# Nanobody variants against Brochothrix phosphopantetheine adenylyltransferase

An asparagine in a loop just past the end of a helix was the landmark of this site on Brochothrix phosphopantetheine adenylyltransferase, an enzyme of coenzyme A biosynthesis. Nearby lay small alanines, acidic side chains and a hydrophobic patch.

Target sequence: MSTAVYAGSFDPLTNGHLEIVERASRLFDCVYVVIMVNQAKQTLFSLDERLNHLTQAFANDTSVIVTHSEGLAVDFARTVKADSFVRGIRNTTDYNYEWPIATMNAELAPEIETVFLMARPQHEVISSSIVKEIARYGRSVQQFVPDFVAIDVAQKFGQG

Starting nanobody: EVQLVESGGGLVQPGGSLRLSCAASGFTLSYYVMSWVRQAPGKGLEWIGRISLLAFTKYNPSLQSLVTISRDNSKNTLYLQMNSLRAEDTATYYCARHVYEGGEPKSYWGQGTTVTVSS

Here is the predicted structure of the unmutated complex.
Amino acid sequence: MSTAVYAGSFDPLTNGHLEIVERASRLFDCVYVVIMVNQAKQTLFSLDERLNHLTQAFANDTSVIVTHSEGLAVDFARTVKADSFVRGIRNTTDYNYEWPIATMNAELAPEIETVFLMARPQHEVISSSIVKEIARYGRSVQQFVPDFVAIDVAQKFGQG
Amino acid sequence: EVQLVESGGGLVQPGGSLRLSCAASGFTLSYYVMSWVRQAPGKGLEWIGRISLLAFTKYNPSLQSLVTISRDNSKNTLYLQMNSLRAEDTATYYCARHVYEGGEPKSYWGQGTTVTVSS
């Protein structure tokens, strides 16, 4: 049974994240979607809110396991005996960021591969940072995130 | 109020095809993961497949060559296309809306539509 780890902040969850998980589910029997908790980082959504967004998006999908971890992603991946990390790549900036991380993970856990999935054109511009920026100016993010997430984003910026 | 109403069932010959509909009201169908499930007489529930928020589909491997799930968001309707029907496909077919409420998975079901495959 093949197992992948897709780790991130998911703050907020975007349609780009959803697409990567669905594509990873076609490649692996089990996909862990893991919120990596960084106590030093301010987030738009609490851990519980992000967990709720992910579990709603993958409701009744037994091939997707939503969880969180506070340590290194590689340690979590070893604990669940994952075969691979999955990372989404939208552009060369993402690659430049991800390459050193993948190299470090390979040093720490040579048995775990890093698999890059290239974003499809319609999702290349979607990032959690861009979503937050659009919402800060009072614009709808509905086209970039699940609708229930768009409602919650609007509420965080005083729209509700 | 949230409702799911399945239709399109009936008597069909072996080898035939049938498209079932699930009309949703009281909610927007594309906001939720939706499934088709069936129950043959005297048997337990059998999962057929599901459609995600972005319209990705997953199917029971034993059925995937015979079925297709789709939706029409303008009609707020979910569909199940079934081909090459056999006697063992005789069942009541349900659509289900899946949610996660108060920390617990929950599913909301329609009343079902009955398909009989017989000569």

Residues are numbered sequentially along each chain, not by an antibody scheme, which makes that asparagine the target's Asn60. The nanobody's CDR3 lay against it, while CDR2 reached the target's acidic Glu22 and Asp61 and the patch around Leu18 and Phe148. Every structure and binding effect described here was inferred by computation, and none was measured. Each design was compared with its parent, the best design up to that point.

1. H98T replaced the CDR3 histidine that rested against target Ala59 and Asn60 and hydrogen-bonded to the latter. In silico, the mutation lowered affinity sharply, and the starting design remained the parent. The variant could not be placed reliably on the target. Threonine may have been too short to stand in for histidine in this parent.

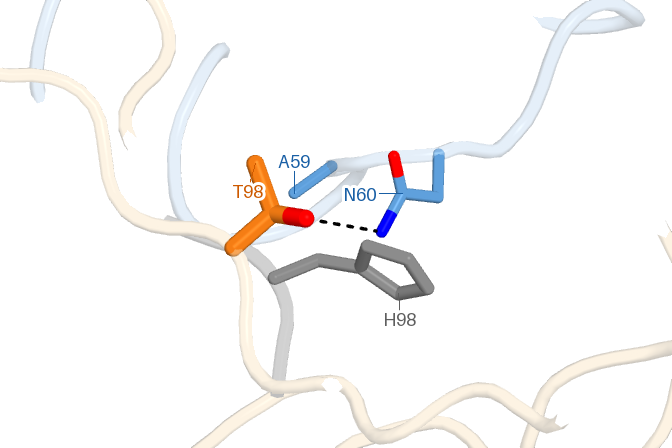
H98T beside target Ala59 and Asn60, with the old side chain in gray, the new one in orange and target residues in blue. Dashes in these pictures mark polar contacts in a single prediction; the text goes by what most predictions agree on, which may be fewer bonds.

2. V33P changed a CDR1 valine that only grazed target Gln56, Ala57 and Ala59. Predicted binding improved, and this design became the parent. Proline brushed the same residues, while binder Phe56 gained a contact with target Arg26. Proline restricts the backbone, so it may have steadied a useful loop shape.

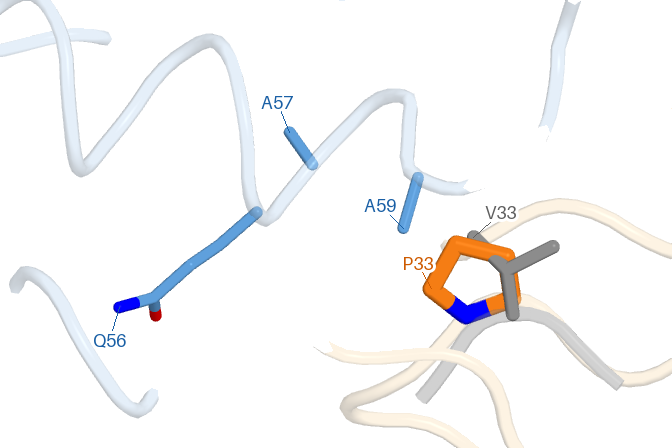
V33P beside target Gln56, Ala57 and Ala59.

3. R50K exchanged the CDR2 arginine that formed salt bridges with target Glu22 and Asp61. Predicted affinity went down, and arginine stayed. Lysine made the same bridges, so the contacts did not explain the loss, although arginine's broader guanidinium group may have spanned the carboxylates with better geometry.

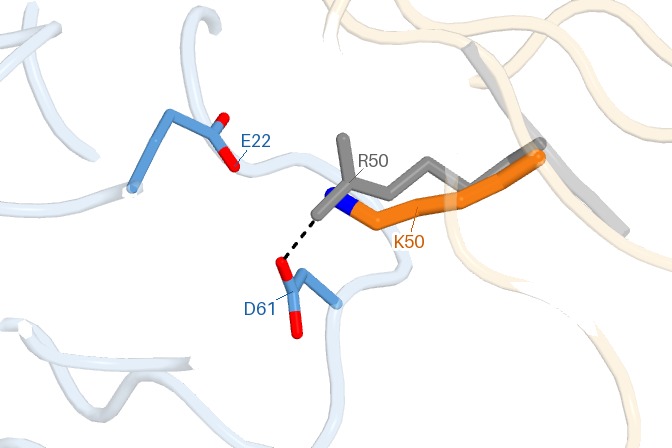
R50K with target Glu22 and Asp61.

4. H98Y put a phenol ring where the binder's histidine met target Ala59 and Asn60. Modelled recognition of the target was far poorer, and the parent was retained. No dependable binding arrangement emerged, possibly because the longer side chain was hard to accommodate against the target loop.

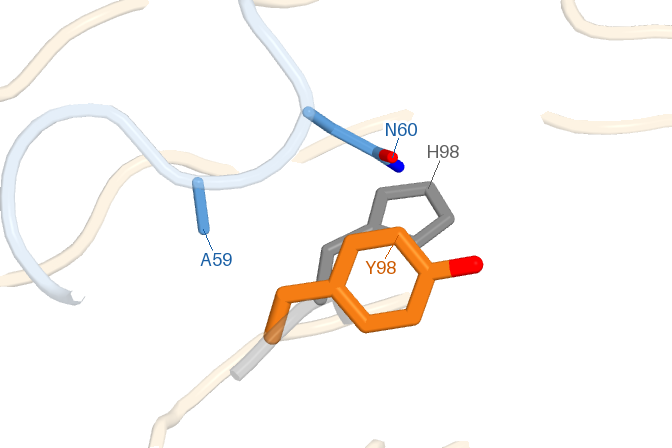
H98Y near target Ala59 and Asn60.

5. P105I replaced a CDR3 proline that had no consistent contact with the target. The mutation rendered the nanobody a stronger predicted binder and was carried forward alongside V33P. Isoleucine leaned on target Thr55 and Ala59, and this added nonpolar contact probably accounted for the gain.

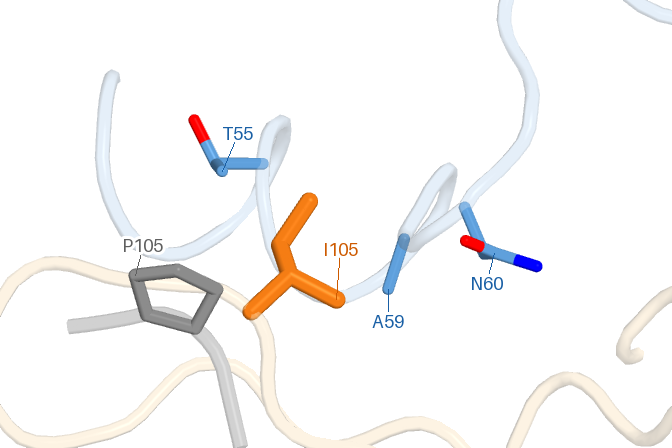
P105I with target Thr55, Ala59 and Asn60.

6. H98F altered the binder histidine that, in this parent, made a backbone hydrogen bond with target Gln56 as well as its contacts with Ala59 and Asn60. In silico, affinity fell, so histidine was kept. Phenylalanine preserved the packing and the backbone bond but lost the hydrogen bond to Asn60. A larger ring with no polar atom to offer may have suited this spot poorly.

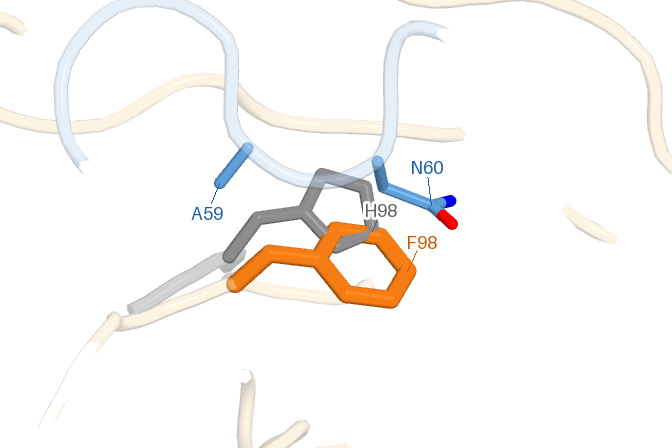
H98F beside target Ala59 and Asn60.

7. H98V put a small branched side chain in place of the same histidine, next to target Gln56, Ala59 and Asn60. Computed binding was roughly preserved, and the parent stood. Valine touched Ala59 and Asn60 without either hydrogen bond, but binder Pro33 and Arg50 now contacted Asn60, and binder Met34 made a backbone hydrogen bond with it. These gains may have compensated. The similarly sized threonine had been tried in a different parent, so the contrast could reflect either polarity or background.

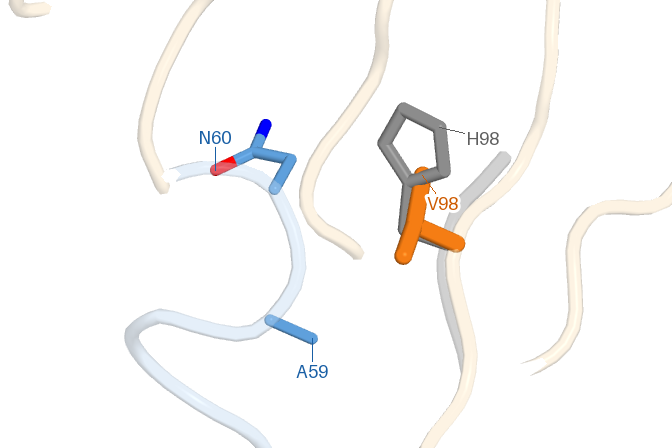
H98V beside target Ala59 and Asn60.

8. Y100H changed the CDR3 tyrosine that lay along target Asn52, Thr55 and Gln56, with a backbone hydrogen bond to Gln56. Predicted affinity stayed about the same, and the mutation was not adopted. Histidine reproduced all these contacts, suggesting that the phenol itself added little.

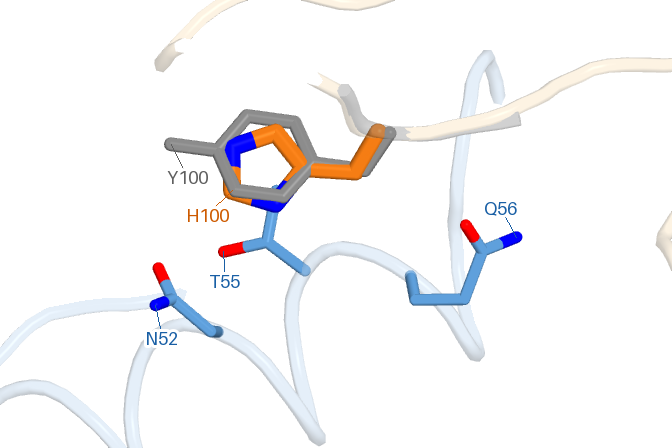
Y100H with target Asn52, Thr55 and Gln56.

9. S35Y enlarged a CDR1 serine that only just reached target Asn60. Modelled recognition was much poorer, and serine stayed. The complex was too uncertain to read contacts from, but there was probably no room for a tyrosine so close to the target loop.

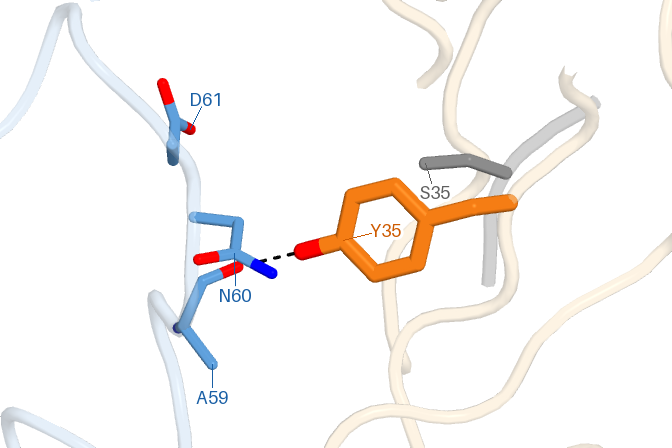
S35Y near target Ala59, Asn60 and Asp61.

10. F56R replaced the CDR2 phenylalanine lying across target Glu19, Glu22 and Arg23. It rendered the nanobody a far weaker predicted binder and was discarded. No trustworthy placement was found. The glutamates might seem to invite a positive charge, but the ring probably covered the aliphatic stems of these side chains, and target Arg23 may have repelled another arginine.

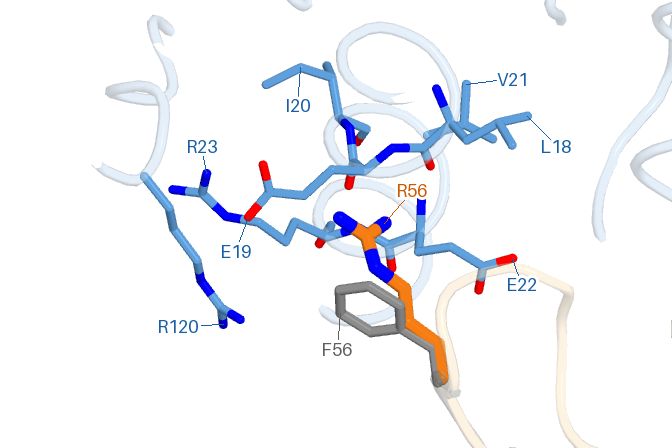
F56R, with the variant laid onto the parent's pose, among target residues including Glu19, Glu22 and Arg23.

11. L54R introduced a charge at the CDR2 leucine that sat against target Leu18 and Glu19. In silico, affinity dropped steeply, and leucine was retained. This variant also lacked a well-defined binding mode. A long, charged side chain was presumably a poor match for the nonpolar surface of Leu18.

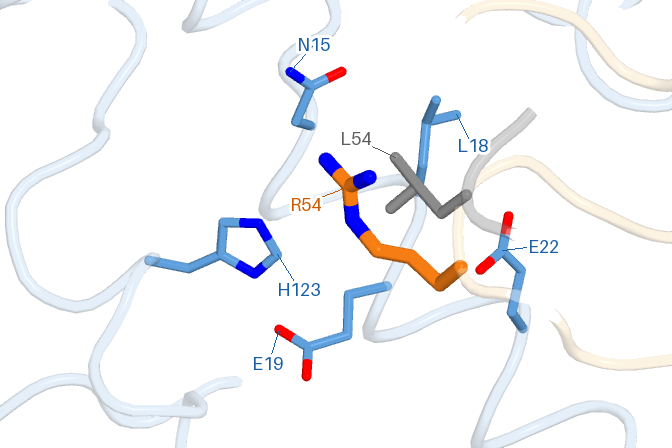
L54R with target Asn15, Leu18, Glu19, Glu22 and His123.

12. I105L moved the branch point of the CDR3 side chain touching target Thr55 and Ala59. Predicted binding was severely impaired, so isoleucine stayed. Leucine kept Ala59 but traded Thr55 for target Asn60. Shape apparently mattered beyond hydrophobicity, though this small shift did not fully explain so large a loss.

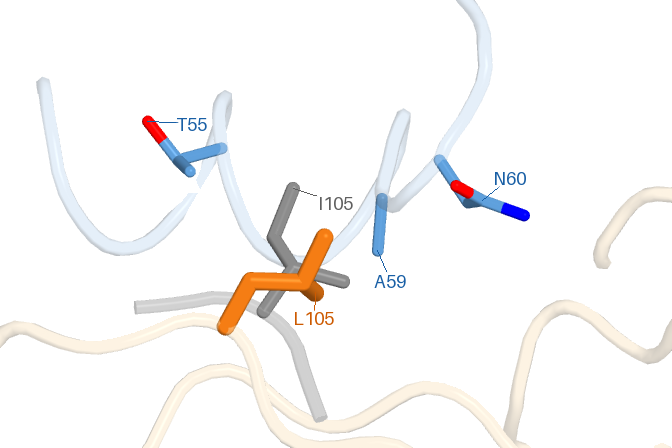
I105L with target Thr55, Ala59 and Asn60.

13. H98W substituted an indole for the binder histidine that engaged target Gln56, Ala59 and Asn60. Predicted affinity went down a long way, and the parent was kept. Tryptophan still touched and hydrogen-bonded to Asn60, which binder Arg50 now also contacted, but the links to Gln56 and Ala59 were gone. Its bulk probably displaced CDR3, and a bond to Asn60 was not enough to compensate.

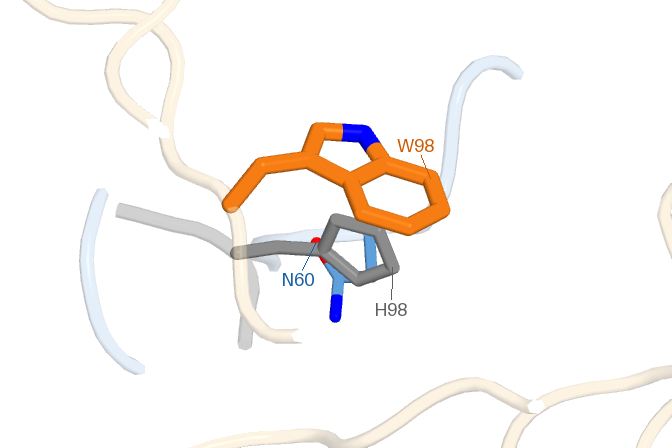
H98W beside target Asn60, with the parent laid onto the variant's pose.

14. Y100S removed the binder's aromatic ring from beside target Asn52, Thr55 and Gln56. Modelled recognition was essentially intact, and the parent was unchanged. Serine lost Asn52 but kept the other contacts, including the backbone hydrogen bond to Gln56. As with histidine, the backbone seemed to matter more than the side chain.

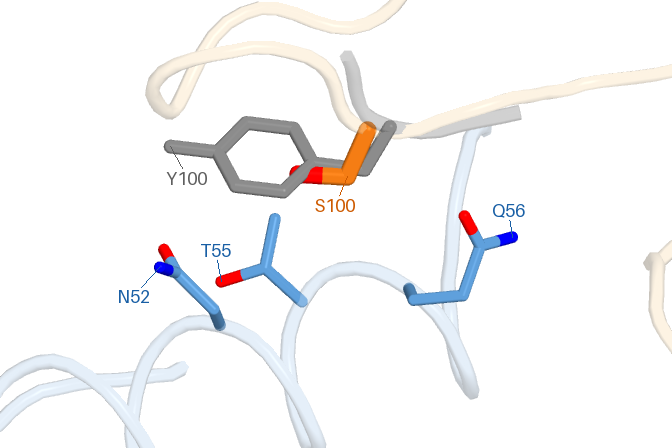
Y100S with target Asn52, Thr55 and Gln56.

15. Y31G removed the side chain of a CDR1 tyrosine that hydrogen-bonded to target Gln142 and rested on Asp147. The mutation rendered the nanobody more potent in predicted binding and was kept. Glycine made only glancing contact with target Asp147 and Phe148, so the contacts did not account for the gain. Less bulk or a freer backbone may have let CDR1 settle more comfortably.

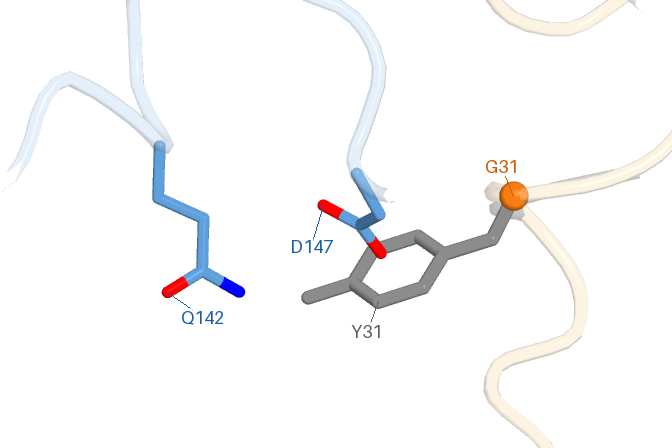
Y31G near target Gln142 and Asp147.

The best design overall was Y31G+V33P+P105I, which was predicted to bind far better than the starting nanobody, with a confidently modelled interface.

Final sequence: EVQLVESGGGLVQPGGSLRLSCAASGFTLSGYPMSWVRQAPGKGLEWIGRISLLAFTKYNPSLQSLVTISRDNSKNTLYLQMNSLRAEDTATYYCARHVYEGGEIKSYWGQGTTVTVSS

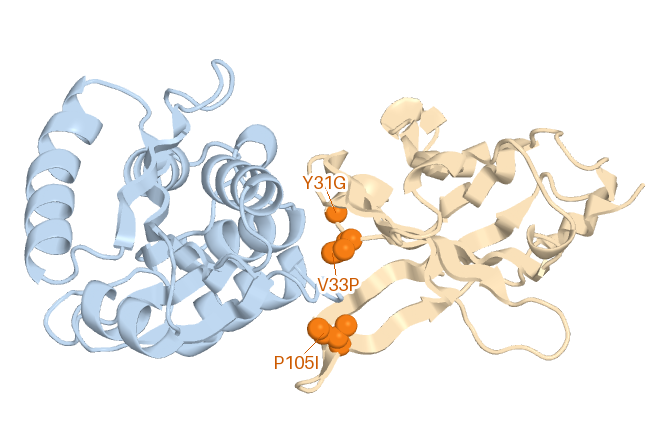
The final complex, with the target in pale blue, the binder in pale orange and the side chains that differ from the start as orange spheres.

On the CDR2 side, the predictions favored Arg50 over lysine for bridging target Glu22 and Asp61, and nonpolar Leu54 and Phe56 against the target helix running from Asn15 to Arg26. Binder Leu53 covered target Leu18, Ala57, Pro146 and Phe148, and binder Lys58 paired with target Asp61, though neither position was varied.

Around target Ala59 and Asn60, they favored a close fit: histidine at binder position 98, with valine comparable in the parent where it was tried, isoleucine at 105, proline at 33 and the small serine at 35. Binder position 100 tolerated histidine and serine, both of which kept the backbone bond to target Gln56, and position 31 did better as glycine than as tyrosine. The changes to avoid, by these predictions, were threonine or larger aromatics at 98, tyrosine at 35, leucine at 105, and arginine at 54 or 56, despite the target's nearby glutamates.